Designing an antibody Fv against a DUF4377 domain-containing protein

How do you grip a surface that mixes small hydrophobic side chains, aromatic rings and acidic groups? A binder has to cover the greasy parts without leaving buried polar atoms unpaired. That is the problem posed by this strand-and-loop site on a DUF4377 domain-containing protein from Gammaproteobacteria. All structures and binding effects here are model predictions, and experiments might disagree.

Target: MKAPLLLCSALLLSACQSTPATETLYIKSQLADCIGVAPMKCMQVRGQPGESWSFFYQQIEGFTFESGYNYELEVSKEQLTDVPADASSVRYQLIKVVSKQADR

Starting Fv: VH: QVQLVQSGAEVKKPGASVKLSCKASGYTFTDSIIHWVRQAPGQSLEWLGWIMADNGVTQYSQKFQDRVTITRDTSARTSYMELSSLRSGDTAVYFCARSPQYSEEPRLSYWGKGTLVTVSS VL: DIQMTQSPDSLAVSLGERATINCKSSQSLYRSQHKGNVLAWYQQKPGQPPKVLIYWASTRASGVPDRFSASGSGTDFTLTISSLQAADVAVYYCHQLNDYPLTFGQGTKVEIK

Backbone model:
């Protein structure tokens, strides 16, 4: 009489989702001067409201930043395998713009 | 496989100019910063400048800014370095090296084999 | 300019022994944006271009053997080869990428005793 364990398979099915991992990024309305390998302009990002802003040196594929708007994005992170050893092994892709609010 | 293929050795007289080339392959050329670094015989490395491959923006060492010009041709996936008003102290091996542009990692990760420039009267 | 001074200028070490190279900068290499020190170490064998060993003062580059390690912060940095091998005979350079011009130390030649 262990048939109730098969009903708990819903928890296992939930854990087996094939959807790419996504995360929320908050983007500040202005680029900031930052220093990568060279001086550049960086988006300022955070993962949760209330966190300090961090510089984001990479690009988000499919996203075009417009100055003057605060953004909430859903992005995916993909681990890359065929890149130069000095390149980022993580590609960020835009899934959707959750909000785009003018900063004025 | 990232490769930086540099032009052949040069022999020049004082007062002349030299233009060296660095052809890149194995990565997206416009995602890179190309540095130029020289090494006189038996001496340390000396950074000359870099160019952003995507937009052509340069940064030069102040010591060389009046004599060095770094350019690129995106269709040829090639960076060039020209050094003018050559003097015997410019005798060195000239390297190009790559950093990825959209990276915070502070290193020159891939290097060409270098080009010997000899300045003699 | 940030001046980089290495010590010693040359070093003779028996096979299997520890080699230690020091590098001092005239200014702090700490970059608050990255919470890290913008210092790299390079190995150069005769007739070859430099090869990066370490960046961010202590991060080993891909493919670099575990016997290479590095530490330091601010103005004082150290490269260590825990057990010297014949293949490690080279000149070693520290290199700061924190401010222009990007400057190298004068180099430390490592030889087998």

HC and LC are the antibody's heavy and light chains, each numbered sequentially. Every variant is built on and compared with the baseline, the best design so far.

1. HC Glu104→Pro changes CDR-H3. The starting Fv has no reliable docking position, so the glutamate has no contacts to describe. The predicted effect is positive, and this becomes the baseline. Pro104 rests against target Tyr57. Proline pairs well with aromatic rings and may also stiffen the loop in a useful shape.

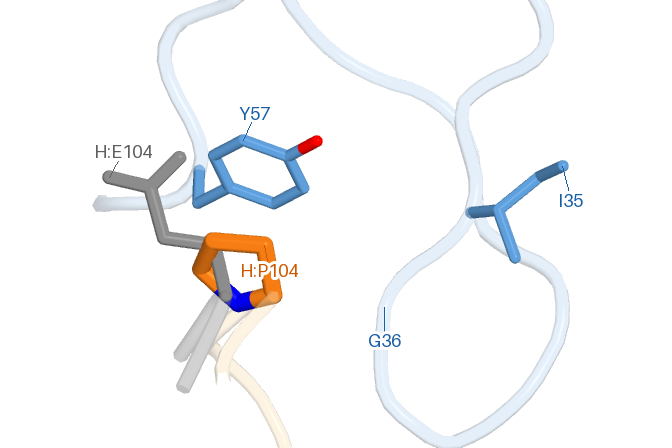
HC Glu104→Pro near target Ile35, Gly36 and Tyr57, with the old side chain gray, the new one orange and the target blue. Here and below, any dashes link polar atoms that lie close in one sampled model; only those that persist from model to model count as bonds in the text.

2. HC Pro104→Ile/LC His34→Val replaces that proline and a CDR-L1 histidine that lies against target Ile35 and hydrogen bonds to its backbone and to Tyr57. The variant underperforms in silico and is dropped. Its placement becomes uncertain. Valine cannot make those side-chain bonds, though the loss of proline could also contribute.

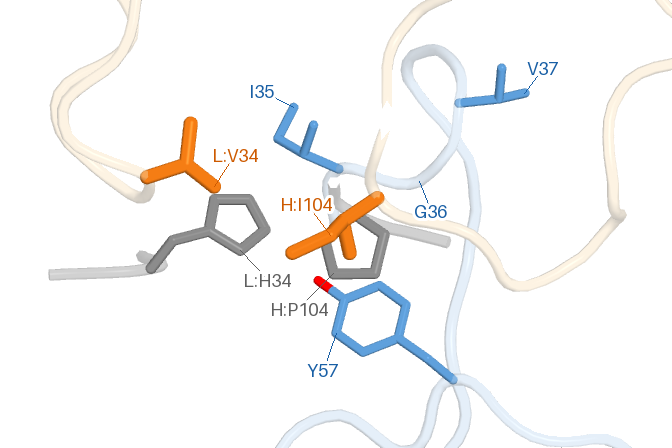
HC Pro104→Ile/LC His34→Val near target Ile35, Val37 and Tyr57.

3. HC Tyr110→His alters a CDR-H3 residue that contacts target Pro84 and Asp86 and hydrogen bonds to the Ala85 backbone. This is computed to be unfavorable, so tyrosine stays. No dependable complex emerges, possibly because histidine is too short to cover the loop and reach its backbone.

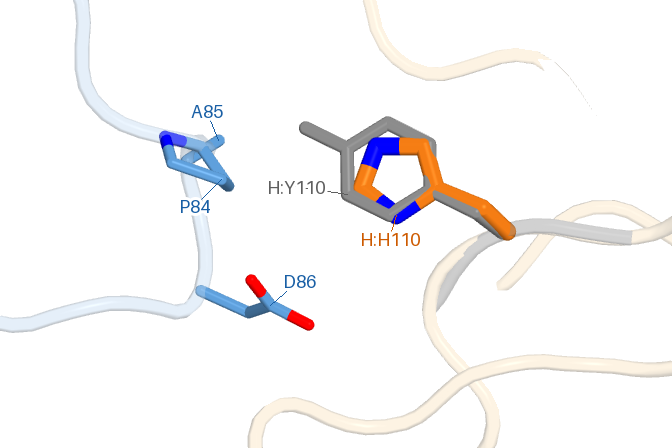
HC Tyr110→His, overlaid on the earlier pose, beside target Pro84, Ala85 and Asp86.

4. HC Arg107→His/LC His34→Asn changes an arginine lying against target Asp86, along with the histidine bridging Ile35 and Tyr57. The predicted effect is neutral, and the baseline stands. His107 only grazes Asp86, while Asn34 lets go of Ile35 but keeps the Tyr57 bond, which may be the more important interaction.

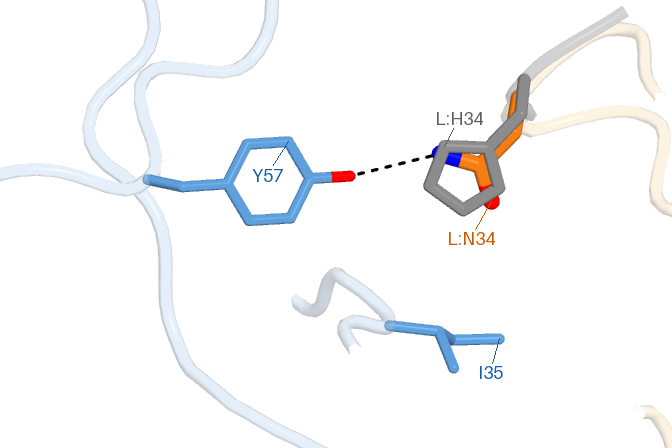
LC His34→Asn beside target Ile35 and Tyr57.

5. LC Gln33→Ile removes a CDR-L1 glutamine that sits against target Cys34 and Phe55 and hydrogen bonds to the Ile35 backbone. The mutation is expected to reduce affinity sharply and is discarded. The model can no longer place the Fv reliably. Despite its hydrophobic neighbors, this position probably needs glutamine's reach and polar tip.

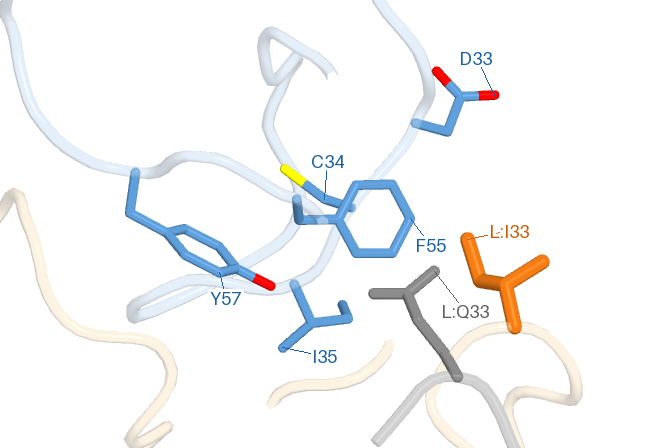
LC Gln33→Ile among target Asp33, Cys34, Ile35 and Phe55.

6. HC Ser103→Ala/LC Tyr100→Trp changes a serine whose backbone bonds to that of target Val37, and a CDR-L3 tyrosine brushing Val37, Ala38 and Pro39. The pair underperforms in silico and is not kept. Docking is again uncertain. Alanine could still make a backbone bond, so altered loop shape or crowding by tryptophan seems more likely.

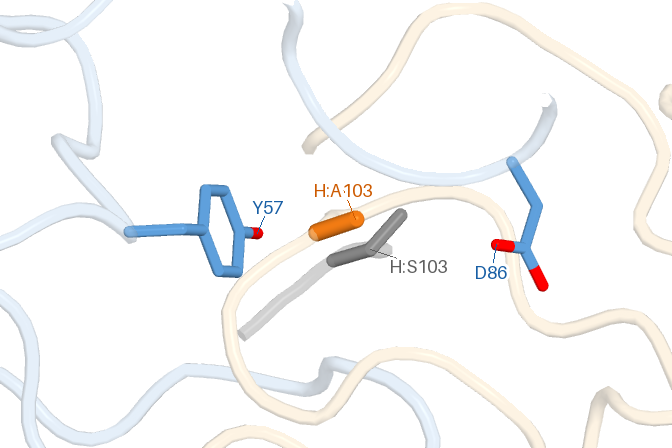
HC Ser103→Ala near target Tyr57 and Asp86.

7. HC Pro100→Asn/LC His34→Asn replaces a CDR-H3 proline touching target Asp86 and revisits the histidine at Ile35 and Tyr57. The combination is computed to be favorable and becomes the baseline. Asn100 retains the Asp86 contact and adds a hydrogen bond to its backbone, while Asn34 holds Tyr57. LC Tyr100 gains a bond to the Val37 backbone, although HC Arg98 leaves Pro84 and HC Tyr110 leaves Asp86. Since Asn34 was part of a neutral pair earlier, Asn100 is the likelier contributor, but neither is tested alone.

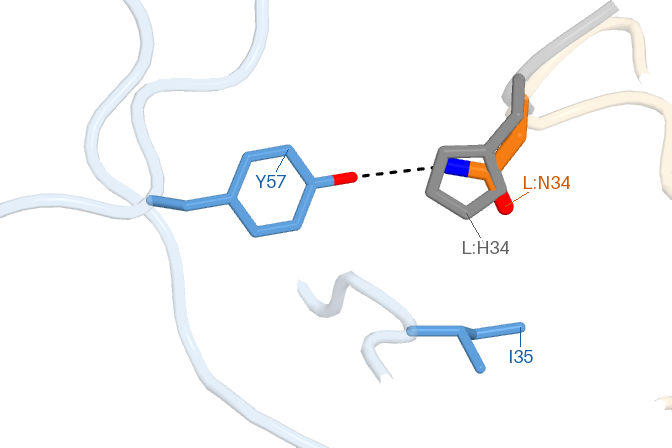
LC His34→Asn next to target Ile35 and Tyr57.

8. HC Pro104→Phe/LC Arg31→Asp swaps the proline on target Tyr57 and a CDR-L1 arginine on Ile35. The predicted effect is strongly negative, so both are rejected. The replacements keep those partners, and a few contacts appear elsewhere, but HC Trp50 loses Ala38 and HC Arg107 loses Ala85 and Asp86. A bulkier CDR-H3 may shift the fit, or the added negative charge may suit this acidic site poorly.

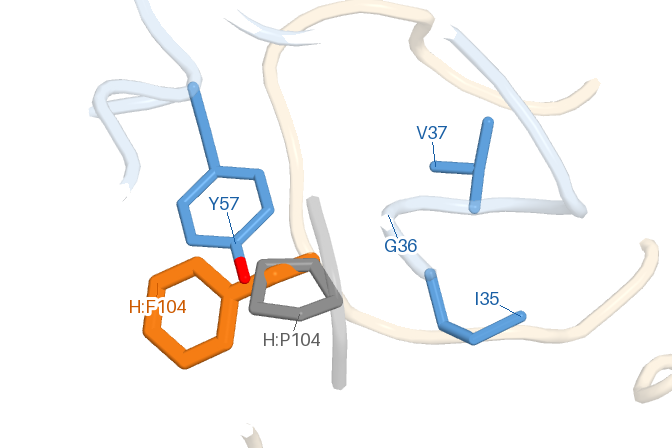
HC Pro104→Phe near target Ile35, Val37 and Tyr57.

9. HC Asn100→Pro/HC Pro104→Glu restores two starting residues, replacing the asparagine bonded to target Asp86 and the proline on Tyr57. This is expected to reduce affinity, and the baseline holds. Both positions still touch their partners, but the bond to the Asp86 backbone disappears, as does LC Tyr100's bond to Val37. New backbone bonds from HC Ser103 and LC Asn34 apparently do not compensate.

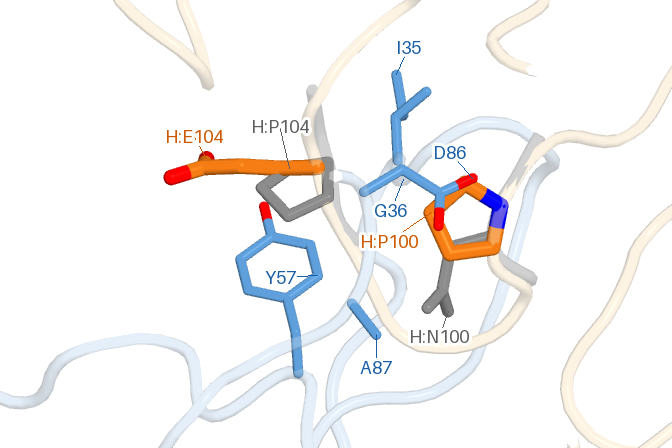
HC Asn100→Pro/HC Pro104→Glu near target Tyr57, Asp86 and Ala87.

10. HC Asn100→Pro/HC Pro104→Ile changes the same partners of target Asp86 and Tyr57. It too underperforms in silico and is set aside. Ile104 reaches Tyr57, yet the same two hydrogen bonds vanish, so losing Asn100 may be the shared cost. This sequence differs from variant 2 only in having Asn rather than Val at LC 34, and it keeps a defined pose, which argues for a polar residue there.

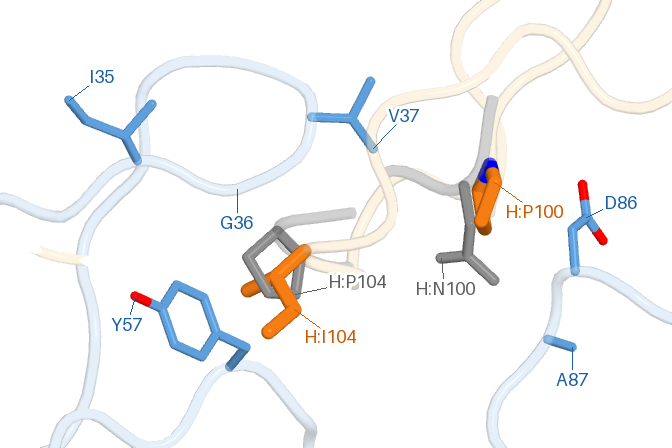
HC Asn100→Pro/HC Pro104→Ile near target Val37, Tyr57 and Asp86.

11. HC Trp50→Tyr/HC Ser99→Asp/HC Asn100→Asp/HC Ser109→Asn changes residues touching target Ala38 (Trp50) and Val37 (Ser99), plus two that hydrogen bond to Asp86. The set is computed to be highly unfavorable and is abandoned. No trustworthy pose remains. Two new carboxylates near Asp86 and hydrophobic Val37 are plausible culprits, though the four mutations cannot be separated.

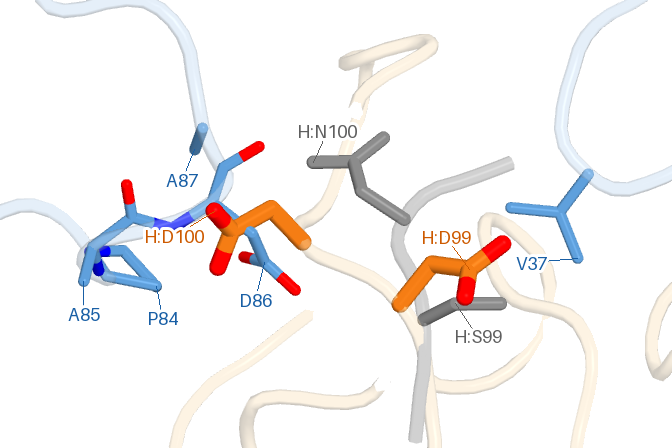
HC Ser99→Asp/HC Asn100→Asp, overlaid on the earlier pose, near target Val37 and Asp86.

12. HC Met52→Gln/HC Ser103→Thr/HC Ser109→Tyr/LC Ser62→Lys spans three CDRs. Met52 skims target Ala38 and Pro39, Ser103 skims Gly36, Val37 and Asp86, Ser109 bonds to Asp86, and Ser62 has no stable contact. The variant outperforms in silico, and all four are carried forward. Gln52 remains peripheral, Thr103 makes a backbone bond with Val37, Tyr109 lies on Ala85, and Lys62 just reaches Ala85. HC Tyr110 also regains Asp86. Broader coverage of this loop may outweigh the lost serine bond.

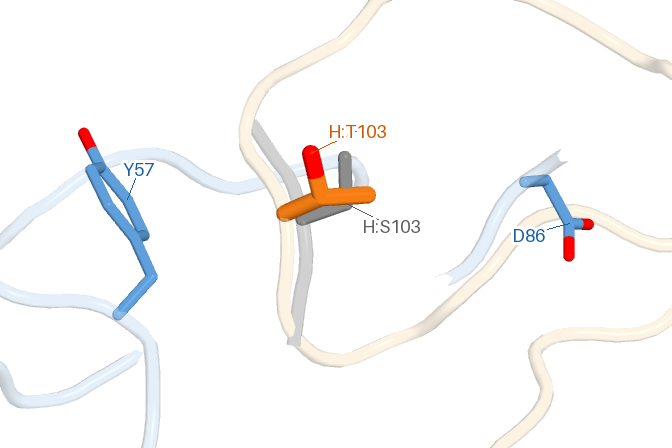
HC Ser103→Thr near target Tyr57 and Asp86.

13. HC Trp50→Tyr/LC Leu102→Phe changes the CDR-H2 ring on target Ala38 and a CDR-L3 leucine with no persistent contact. The pair is expected to enhance affinity and joins the baseline. Tyr50 keeps Ala38, and Phe102 lightly touches Val37, so the two rings may enclose this small hydrophobic stretch better. That also makes Tyr50 a less likely cause of the setback in variant 11.

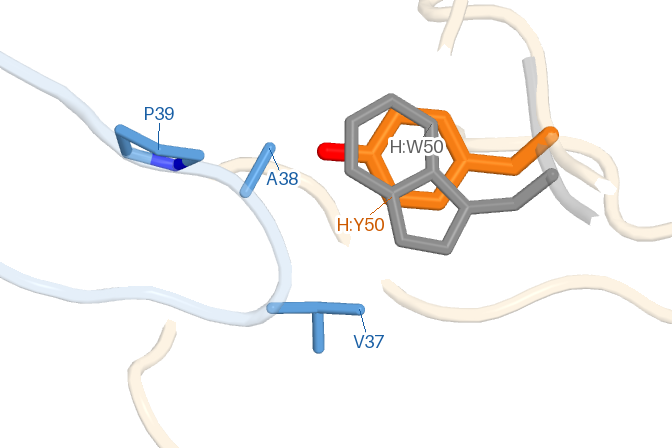
HC Trp50→Tyr beside target Val37, Ala38 and Pro39.

14. HC Gln101→Leu/HC Leu108→Phe alters two CDR-H3 residues, the first grazing target Met40 and the second making no lasting contact. Predicted binding is essentially unchanged, and neither is adopted. Leu101 still only grazes Met40 and Phe108 finds no partner, so the extra hydrophobic surface seems to go unused.

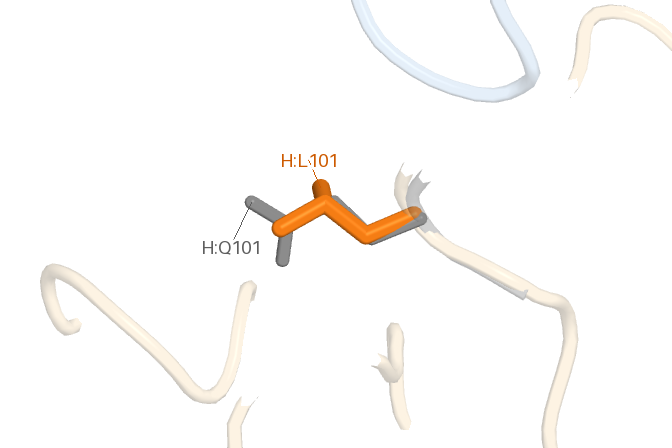
HC Gln101→Leu, with no target residue close enough to draw.

15. HC Ile33→Asp/HC Thr103→Phe replaces a CDR-H1 isoleucine against target Val37 and a threonine that, in this baseline, only brushes Gly36, Val37, Tyr57 and Asp86. The predicted effect is strongly negative, and the baseline stays. Asp33 leaves Val37 and scarcely reaches Ala38, Phe103 settles on Ala87 and Ser88, and HC Gln52 loses Ala38. Hydrogen bonds form elsewhere, to Gln59 and Gly36, but trading Val37's hydrophobic partner for a charge probably costs more. The large phenylalanine may share the blame.

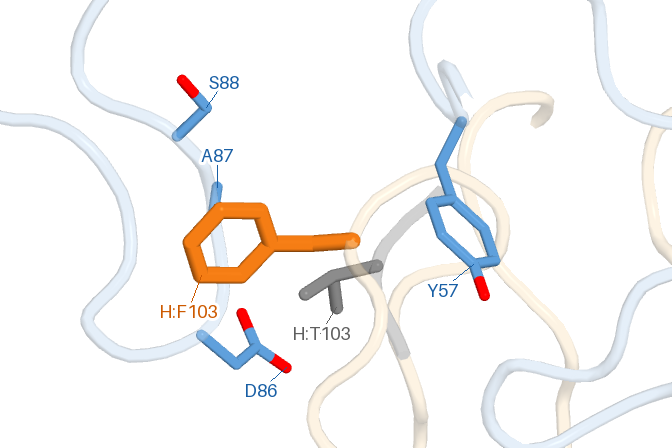
HC Thr103→Phe near target Asp86, Ala87 and Ser88.

16. LC Thr59→Arg changes a CDR-L2 residue with no steady hold on the target. It performs about the same in silico and is not retained. Arginine finds no partner either, suggesting that positive charge this far from the acidic residues adds little.

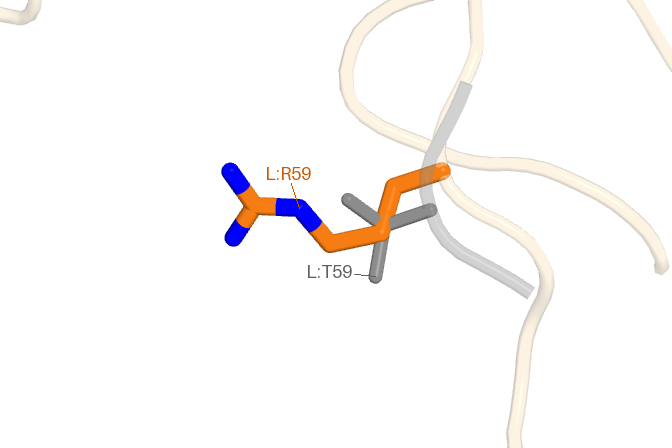
LC Thr59→Arg, with no target residue near enough to show.

17. HC Asp54→Asn/HC Glu105→Phe replaces a CDR-H2 aspartate without stable contacts and a CDR-H3 glutamate grazing target Val37. The result is computed to be favorable, and both are kept. Neither new residue steadily touches the target, so direct contacts do not explain the gain. HC Tyr50 and HC Pro106 now meet Val37 and LC Arg31 bonds to the Gly36 backbone, while HC Ser99 loses Val37 and LC Gln33 stops packing against Ile35. Removing two negative charges may ease repulsion or let the loops resettle.

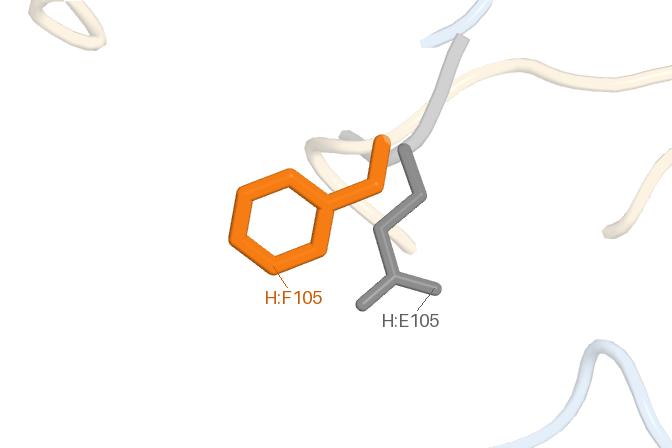
HC Glu105→Phe, with no target residue within drawing range.

Variant 17 is the best design overall, with a confidently modelled interface and a far more favorable prediction than the start. It carries HC Tyr50, Gln52, Asn54, Asn100, Thr103, Pro104, Phe105 and Tyr109, plus LC Asn34, Lys62 and Phe102.

Final Fv: VH: QVQLVQSGAEVKKPGASVKLSCKASGYTFTDSIIHWVRQAPGQSLEWLGYIQANNGVTQYSQKFQDRVTITRDTSARTSYMELSSLRSGDTAVYFCARSNQYTPFPRLYYWGKGTLVTVSS VL: DIQMTQSPDSLAVSLGERATINCKSSQSLYRSQNKGNVLAWYQQKPGQPPKVLIYWASTRAKGVPDRFSASGSGTDFTLTISSLQAADVAVYYCHQLNDYPFTFGQGTKVEIK

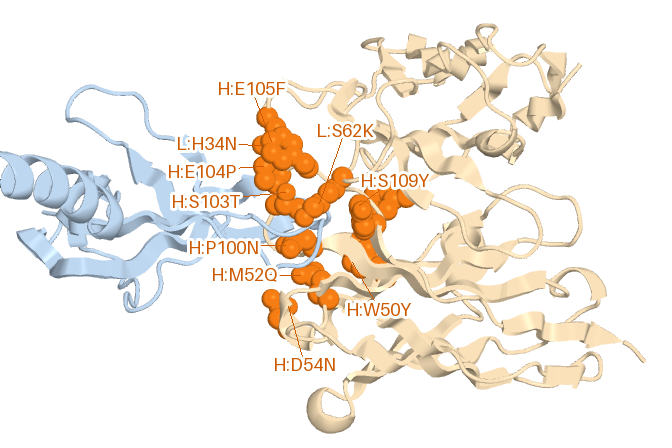
The final complex, with the target pale blue, the Fv pale orange and side chains that differ from the start as orange spheres.

So what does this target want? Around target Val37 and Ala38, the predictions favor a hydrophobic and aromatic cradle, supplied by HC Ile33, Tyr50 and Pro106 and LC Phe102. Along target Asp33 to Gly36, they favor long polar side chains that reach the backbone, namely LC Gln33 and Arg31. Target Tyr57 is best served by a compact proline at HC 104 and a hydrogen-bonding residue at LC 34.

At target Pro84 to Asp86, the models favor tyrosine cover from HC 109 and 110, a neutral amide at HC 100 for the backbone, and nearby positive charge, with HC Arg98 forming a salt bridge to Asp86. They argue against aliphatic replacements at LC 33 and 34 and against shortening HC Tyr110. Avoid new acidic residues at the interface, and be wary of bulky rings at HC 103 and 104, bearing in mind that these last two warnings come from combined mutations.